Scientist: The target is a chalcone isomerase domain-containing protein from Burkholderiales, with this sequence: MAKMMDRWLSRFLRVRRMMSLVLACTAWMPQAQAADKESAGWRMNVPNGYRQAYEDEGQTLVLTPANPEQFLVRFTYHSLKDYVKERPKVGREFIEHLAGKKGLKTFAVEGNGGVAYLEPPVVSEQDGGRVQETAGGLGLDDAYVTFTVVIDEAAMSDPAVKELLRSGIQVLLGRIHSAPG

The starting minibinder is: MLTKRELDDREDFIEYIKELFQKILDELEEEDGDTEESKKKKKKLKKRFEKLYKNLVKNYKKQYRKEQKKELEEQ

Folding the sequences together gives this model.
């Protein structure tokens, strides 16, 4: 279990290093395609200023600001459409259940009628850097979304980064929608 | 950390939905009584829930193995 939690952190730091190496070394170096090209059954109207990568057959969207290497936000969509006939708001109900189990309050998300929670940030020291991770959940009627923000701790001193995280996450959450049908 | 948290959340959903299915079936029996129509409705719903639950567990196991494979490839 602890080994799996460190995997995302290690991956983030490796991507950060690889991007620096690529900028320094290569105009032509082929990059293995690490992500799907589109979302599967959902979408986010991503604001300008983010690079996008889809993973896990379109269930996961990774966002990195255009000024790269400051932070990463990862969203994973879980369709609950198979359950809405019996429980029309199952995604919201589940996220409220998770938040309650974790001792957290939920907040309303404007734009899509969802509810969400944020966990307290966790700081860890990994291969050449301290990072802060903030996880959370979003509940829609017919889905839930898990997400994590990973940020270099040094970047948290930047007021622009703090503001992006504080209000930007709520905006991003409101731009997530289930696809029709 | 995303992997562990995501797996934990999926495990929580599996437990949550199992309890929800049982609650729905209990509520149906309490309200509709013991008619032949009620028995057919409950049986059909139970089969649907069993299929959904089996698929949910199957998909969880697939994702778990996929994450283990990714971890090994990153070594």
């Amino acid at each position: 279990m602890a080994k799996m939690m460190d995997r995302w952190l290690s991956r983030f730091l490796r991507v950060r290093r690889m991007m620096s190496l690529v900028l320094a070394c290569t105009a032509w170096m082929p990059q293995a395609q690490a992500a799907d090209k589109e979302s599967a059954g959902w979408r986010m109207n991503v604001p300008n200023g983010y690079r996008q990568a889809y993973e896990d057959e379109g269930q996961t969207l990774v966002l990195t600001p255009a000024n790269p290497e400051q932070f990463l936000v990862r969203f994973t969509y879980h369709s609950l459409k198979d359950y809405v006939k019996e429980r029309p708001k199952v995604g919201r109900e589940f996220i409220e259940h998770l938040a309650g189990k974790k001792g957290l309050k939920t907040f309303a998300v404007e734009g899509n009628g969802g509810v969400a929670y944020l966990e307290p940030p966790v700081v860890s020291e990994q291969d050449g850097g301290r990072v802060q991770e903030t996880a959370g959940g979003l509940g829609l009627d017919d889905a839930y979304v898990t997400f994590t923000v990973v940020i270099d701790e040094a970047a948290m001193s930047d007021p622009a980064v703090k503001e992006l995280l504080r209000s930007g996450i709520q905006v991003l959450l409101g731009r997530i929608h289930s696809a029709p049908g | 950390m995303l992997t562990k948290r995501e797996l934990d959340d999926r495990e929580d959903f599996i437990e949550y939905i199992k309890e929800l299915f049982q609650k729905i079936l209990d509520e149906l029996e309490e309200e509709d009584g013991d008619t032949e129509e009620s028995k057919k409705k409950k049986k059909k719903l139970k089969k649907r829930f069993e299929k959904l639950y089996k698929n949910l567990v199957k998909n969880y196991k697939k994702q778990y193995r996929k994450e283990q494979k990714k971890e090994l490839e990153e070594q």

Colleague: All the structures and binding outcomes here are model predictions, not measurements.

Scientist: What does I17M do, in the binder's first helix?

Colleague: It underperforms the starting design in silico. Ile17 rests against the target's Tyr83, and methionine keeps that contact and adds Val90. Elsewhere, binder Leu56 gains Tyr83, but contacts with the target's Thr146, His78 and Asp82 disappear. The longer, more flexible side chain may disturb the surrounding fit.

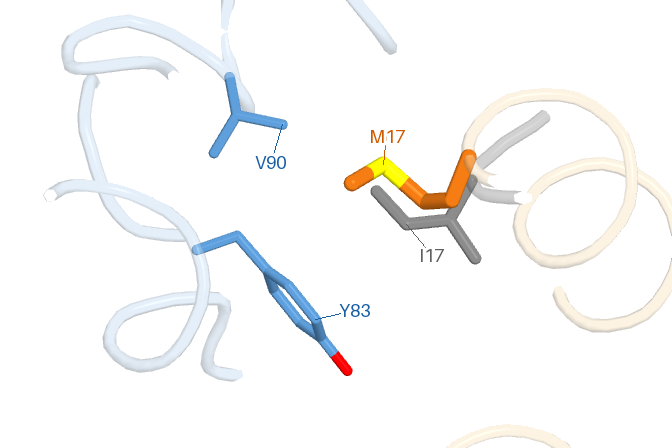
I17M near the target's Tyr83 and Val90, with the old side chain gray, the new one orange and target residues blue. The close-ups each come from a single predicted structure, whose polar contacts are dashed; the description keeps to bonds found in a majority of the models.

Scientist: And D8E, earlier in that helix?

Colleague: It ties with the incumbent, still the starting design. Neither acid makes a lasting target contact, so the extra length probably has little to act on.

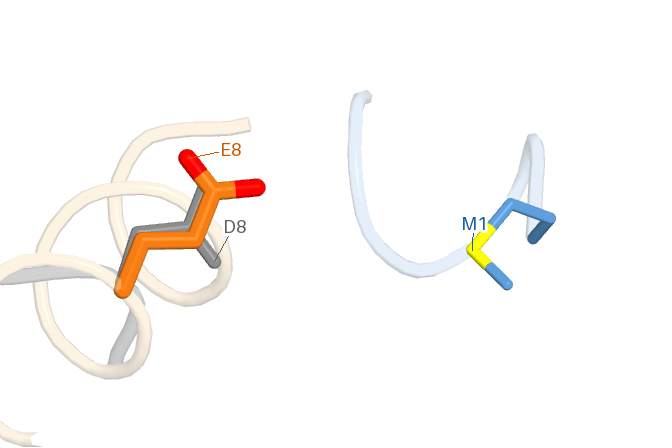
D8E, shown with the target's Met1.

Scientist: How about K23Q, further along?

Colleague: The prediction hardly moves. Neither lysine nor glutamine engages the target consistently, which suggests this charge is dispensable.

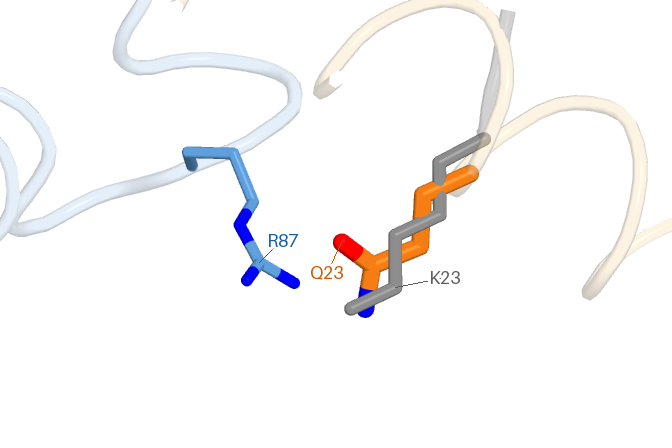
K23Q, shown with the target's Arg87.

Scientist: What about M1A, at the binder's loop-like tip?

Colleague: Another draw. Methionine only grazes the target's Met4 and Arg7, and alanine brushes Asp56 and Arg74 instead, so there seems little to lose or gain.

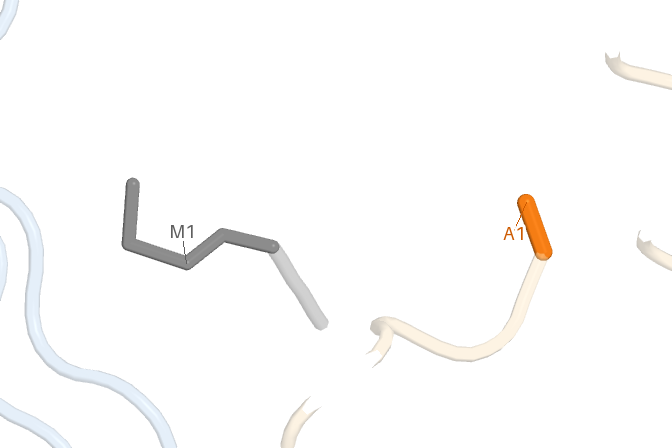
M1A, with the old binder laid onto the new pose and no target residue close enough to draw.

Scientist: And K4R, early in the first helix?

Colleague: It matches the incumbent. Both long, positive side chains lie against the target's Met1. The starting design stays.

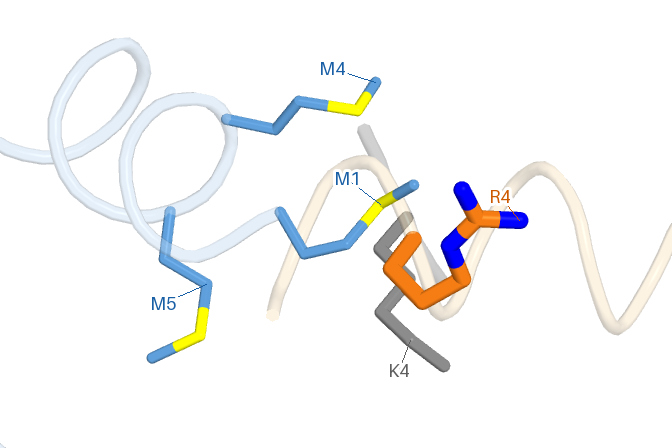
K4R, shown with the target's Met1, Met4 and Met5.

Scientist: What happens with D12E, in the same helix?

Colleague: This mutant outperforms the start in silico and becomes the incumbent. Asp12 touches the target's Phe94 and Leu98 and forms a salt bridge with Lys101. Glutamate keeps all that, lies against His97 and Lys101, and hydrogen-bonds to His97. Its extra methylene probably lets it cover more of this target helix while still pairing its charge. Nearby, binder Asp9 trades the target's Thr146 for a salt bridge with Lys102.

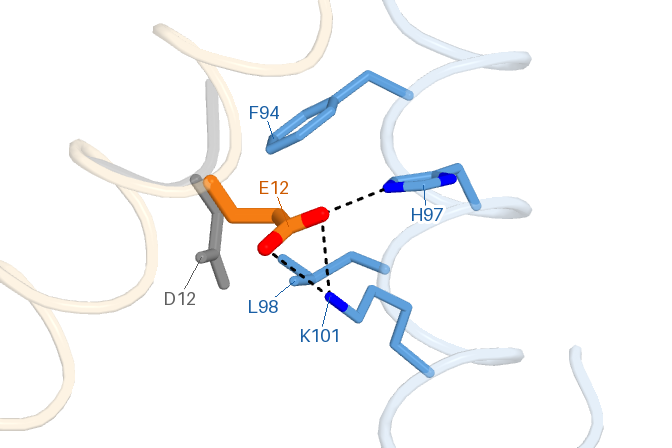
D12E among the target's Phe94, His97, Leu98 and Lys101.

Scientist: With Glu12 in place, what do Q68E and K70A do, late in the second helix?

Colleague: Together they come out level with the incumbent. Position 68 has no persistent partner either way. Lys70 lies against the target's Arg7 and makes a backbone hydrogen bond with it, while alanine loses both and the pose shifts. Those contacts look expendable, and neither edit is kept.

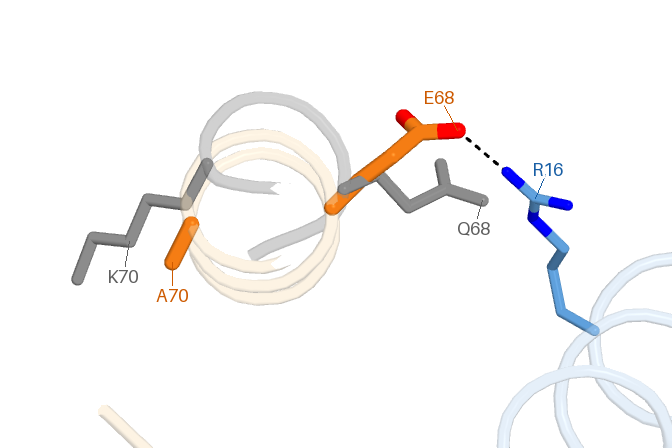
K70A and Q68E with the target's Arg16, the old binder laid onto the new pose.

Scientist: And L52V with E74Q, also in the second helix?

Colleague: The pair underperforms in silico. Leu52 spans the target's Asp82 and Tyr83, whereas the shorter valine reaches only Tyr83. Neutral Gln74 gives up the salt bridge from Glu74 to the target's Arg7. The binder shifts and picks up contacts with the target's Thr146 and Thr148, apparently too little to compensate. Either edit could be responsible.

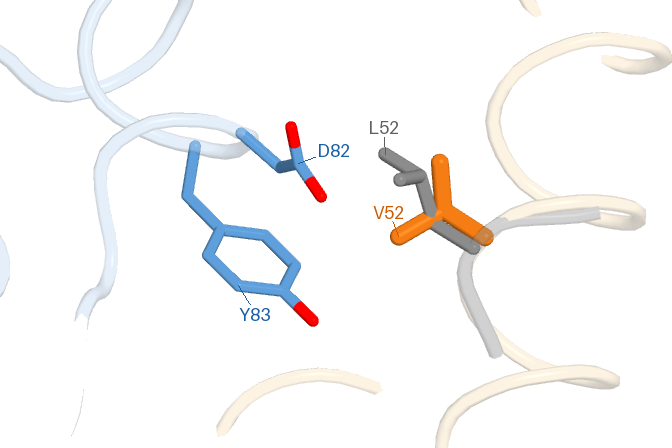
L52V beside the target's Asp82 and Tyr83.

Scientist: What about F13N and R48A, one in each helix?

Colleague: In silico, that mutant underperforms by a wide margin. Phe13 sits among the target's Leu80, Tyr83 and Phe94, a hydrophobic patch suited to an aromatic ring. Arg48 forms a salt bridge with the target's Glu86 and hydrogen-bonds to the backbone of Asp82. The mutant docks differently, with Asn13 at the target's Leu98 and Lys102, and Ala48 at Tyr83. Losing the ring and the polar anchor together probably unseats it, though their shares can't be separated.

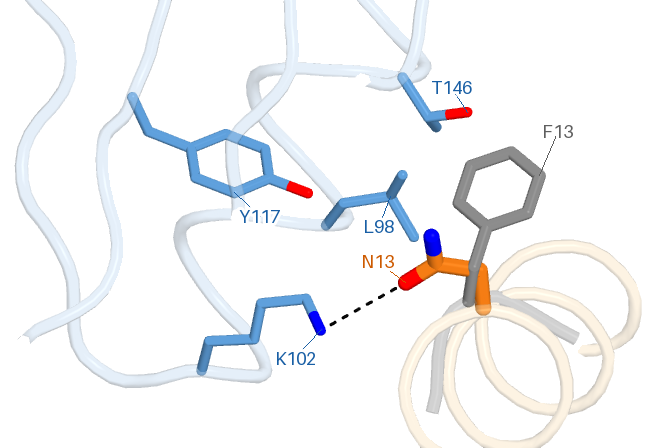
F13N with the target's Leu98, Lys102, Tyr117 and Thr146, the old binder laid onto the new pose.

Scientist: How do Y16D and E71Q fare, again one per helix?

Colleague: They underperform badly in silico, and no reliable binding arrangement emerges. In the incumbent, Tyr16 lies against the target's Phe94 and His97, and Glu71 touches its Lys3. A short, charged aspartate seems a poor substitute for a ring against that aromatic surface, but both edits remain suspects.

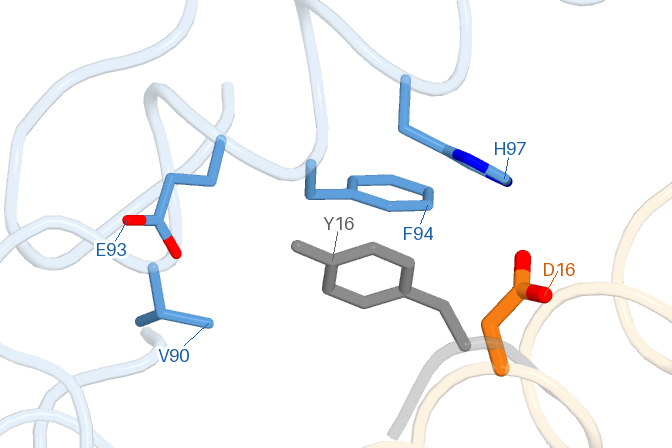
Y16D with the target's Val90, Glu93, Phe94 and His97, the mutant laid onto the earlier design's pose.

Scientist: What does E71G do by itself?

Colleague: It performs about as well as the incumbent. The contact with the target's Lys3 goes and the pose shifts, at no evident cost. That points toward Y16D as the trouble in the previous pair, although glycine is not glutamine.

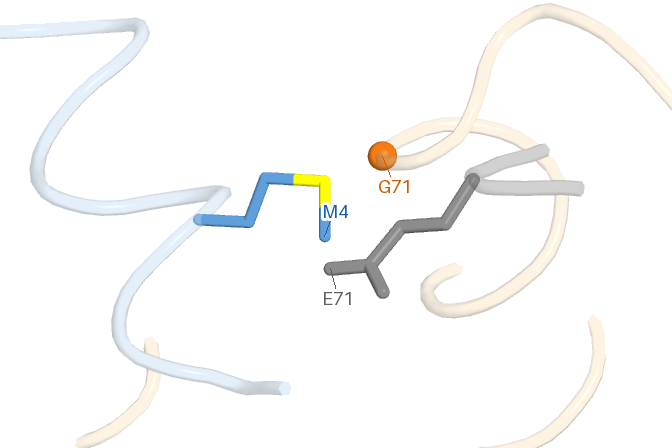
E71G with the target's Met4, the old binder laid onto the new pose.

Scientist: And F13A with Y16M, on neighboring turns of the first helix?

Colleague: This one heavily underperforms in silico, with no trustworthy placement on the target. Both rings that meet the target's Phe94 are gone. Alanine is presumably too small to reach Leu80 and Tyr83 there, and methionine, though hydrophobic, lacks tyrosine's flat face. Hydrophobic character alone seems insufficient for this pair of positions.

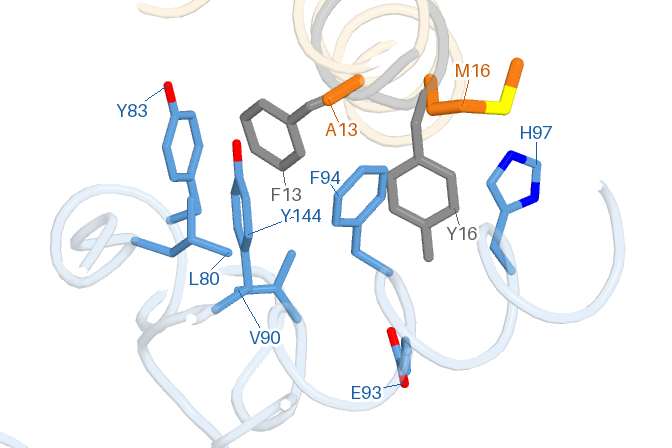
Y16M and F13A with the target's Leu80, Tyr83, Val90, Glu93, Phe94, His97 and Tyr144, the mutant laid onto the earlier design's pose.

Scientist: What about K70A alone?

Colleague: There is no appreciable change. Alanine again drops the contacts with the target's Arg7, supporting the idea that Lys70 contributes little. The D12E design remains the incumbent.

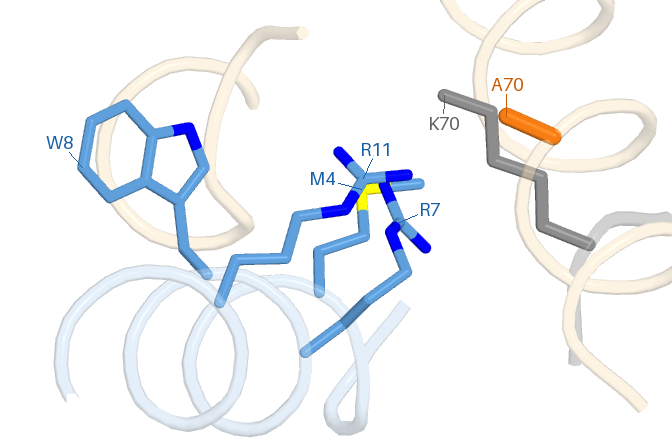
K70A, shown with the target's Met4, Arg7, Trp8 and Arg11.

Scientist: And E12M with F13Q, side by side in the first helix?

Colleague: The mutant underperforms severely in silico. Methionine cannot form the salt bridge to the target's Lys101 and, in a different pose, lies against Leu98 and Lys102. Gln13 touches the target's Phe94 and hydrogen-bonds to Tyr144, but loses Leu80 and Tyr83. Each mutant lacking Phe13 has fallen far behind, suggesting the ring is central, though each carries a second edit too.

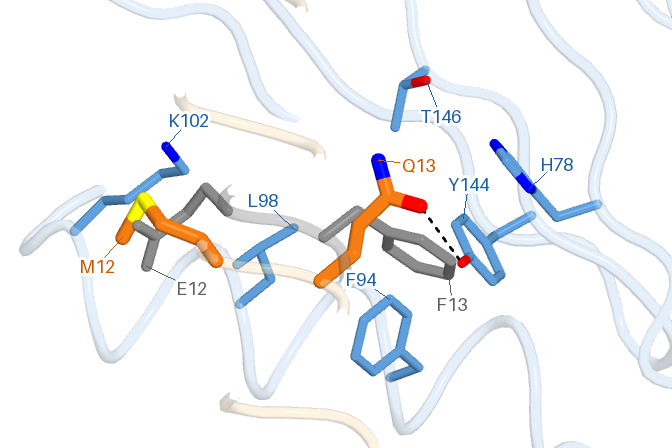
F13Q and E12M with the target's His78, Phe94, Leu98, Lys102, Tyr144 and Thr146, the old binder laid onto the new pose.

Scientist: What do M1G and D9A do, at the tip and in the first helix?

Colleague: Together they outperform the incumbent in silico and take its place. Binder Met1 only skims the target's Met5, whereas Gly1 makes backbone hydrogen bonds with Asp56 and Arg74, and neighboring Leu2 settles against Asp56. Asp9 touches the target's Leu98 and pairs with Lys102, while Ala9 sits lightly by Phe94, Tyr144 and Thr146. Glycine may let the tip tuck in, and alanine may suit those largely nonpolar surroundings better than an acid, but neither can be credited alone. The gain comes despite binder Glu12 losing the target's His97 and Glu6 approaching the like-charged Asp56.

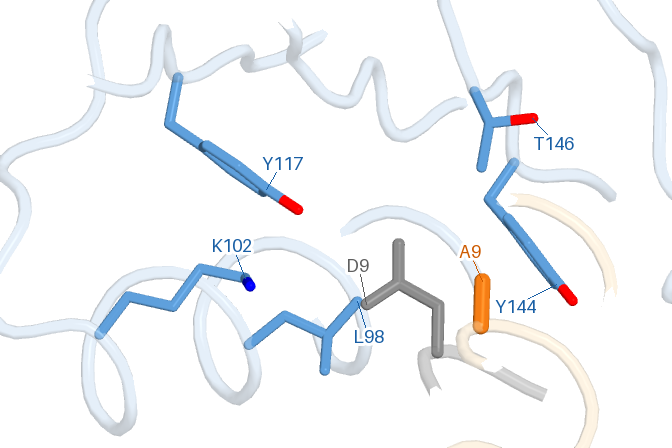
D9A with the target's Leu98, Lys102, Tyr117, Tyr144 and Thr146.

Scientist: From there, what does A9G do?

Colleague: It underperforms in silico, so Ala9 stays. Gly9 makes a backbone hydrogen bond with the target's Tyr144, and binder Lys70 gains a salt bridge with Asp56. However, the pose shifts, and the tip loses its hold on the target's Asp56 and Arg74. Alanine's methyl group may steady the helix and set its spacing from the target in a way flexible glycine cannot.

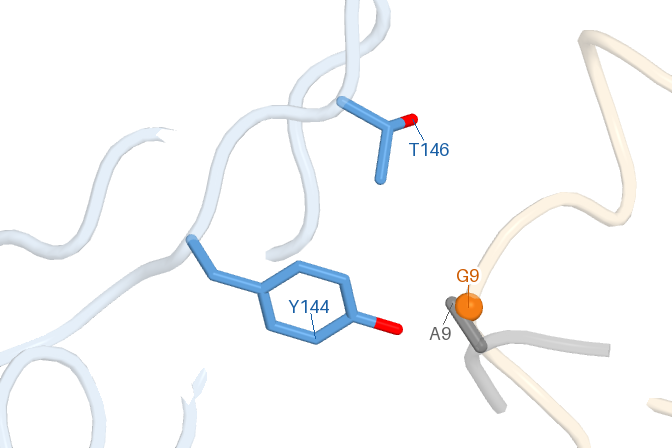
A9G beside the target's Tyr144 and Thr146.

Scientist: Which design comes out best overall?

Colleague: The one carrying M1G, D9A and D12E. It far outperforms the start in silico, with a confidently predicted interface, and its sequence is: GLTKRELDAREEFIEYIKELFQKILDELEEEDGDTEESKKKKKKLKKRFEKLYKNLVKNYKKQYRKEQKKELEEQ

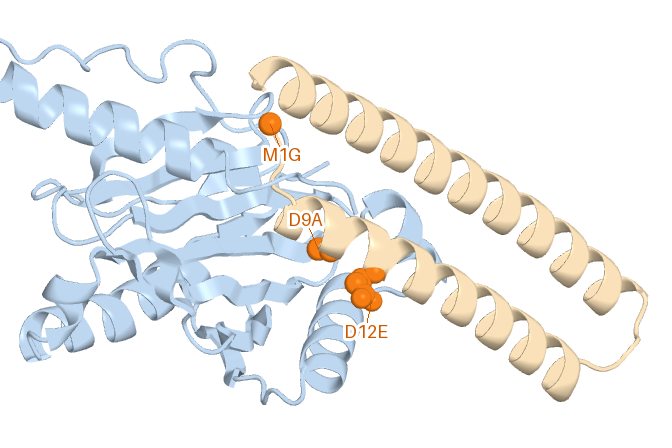
The final complex, with the target pale blue, the binder pale orange and side chains that differ from the start as orange spheres.

Scientist: So what does this target want from a binder?

Colleague: The predictions favor an aromatic center, with binder Phe13 against the target's Leu80, Tyr83, Val90 and Phe94, and Tyr16 against Phe94 and His97. Binder Ile17 and Leu52 flank it at the target's Tyr83. Around that, they favor glutamate at binder position 12 for the target's Lys101, and alanine at 9 together with glycine at 1. Binder Arg48 and Glu74 pair with the target's Glu86 and Arg7 and look worth keeping, though neither is changed alone. Binder positions 4, 8, 23, 68, 70 and 71 tolerate the edits described, with the apparent exception of the ambiguous Y16D and E71Q pair. The predictions argue against small or polar replacements for the central rings, methionine at 17 and glycine at 9.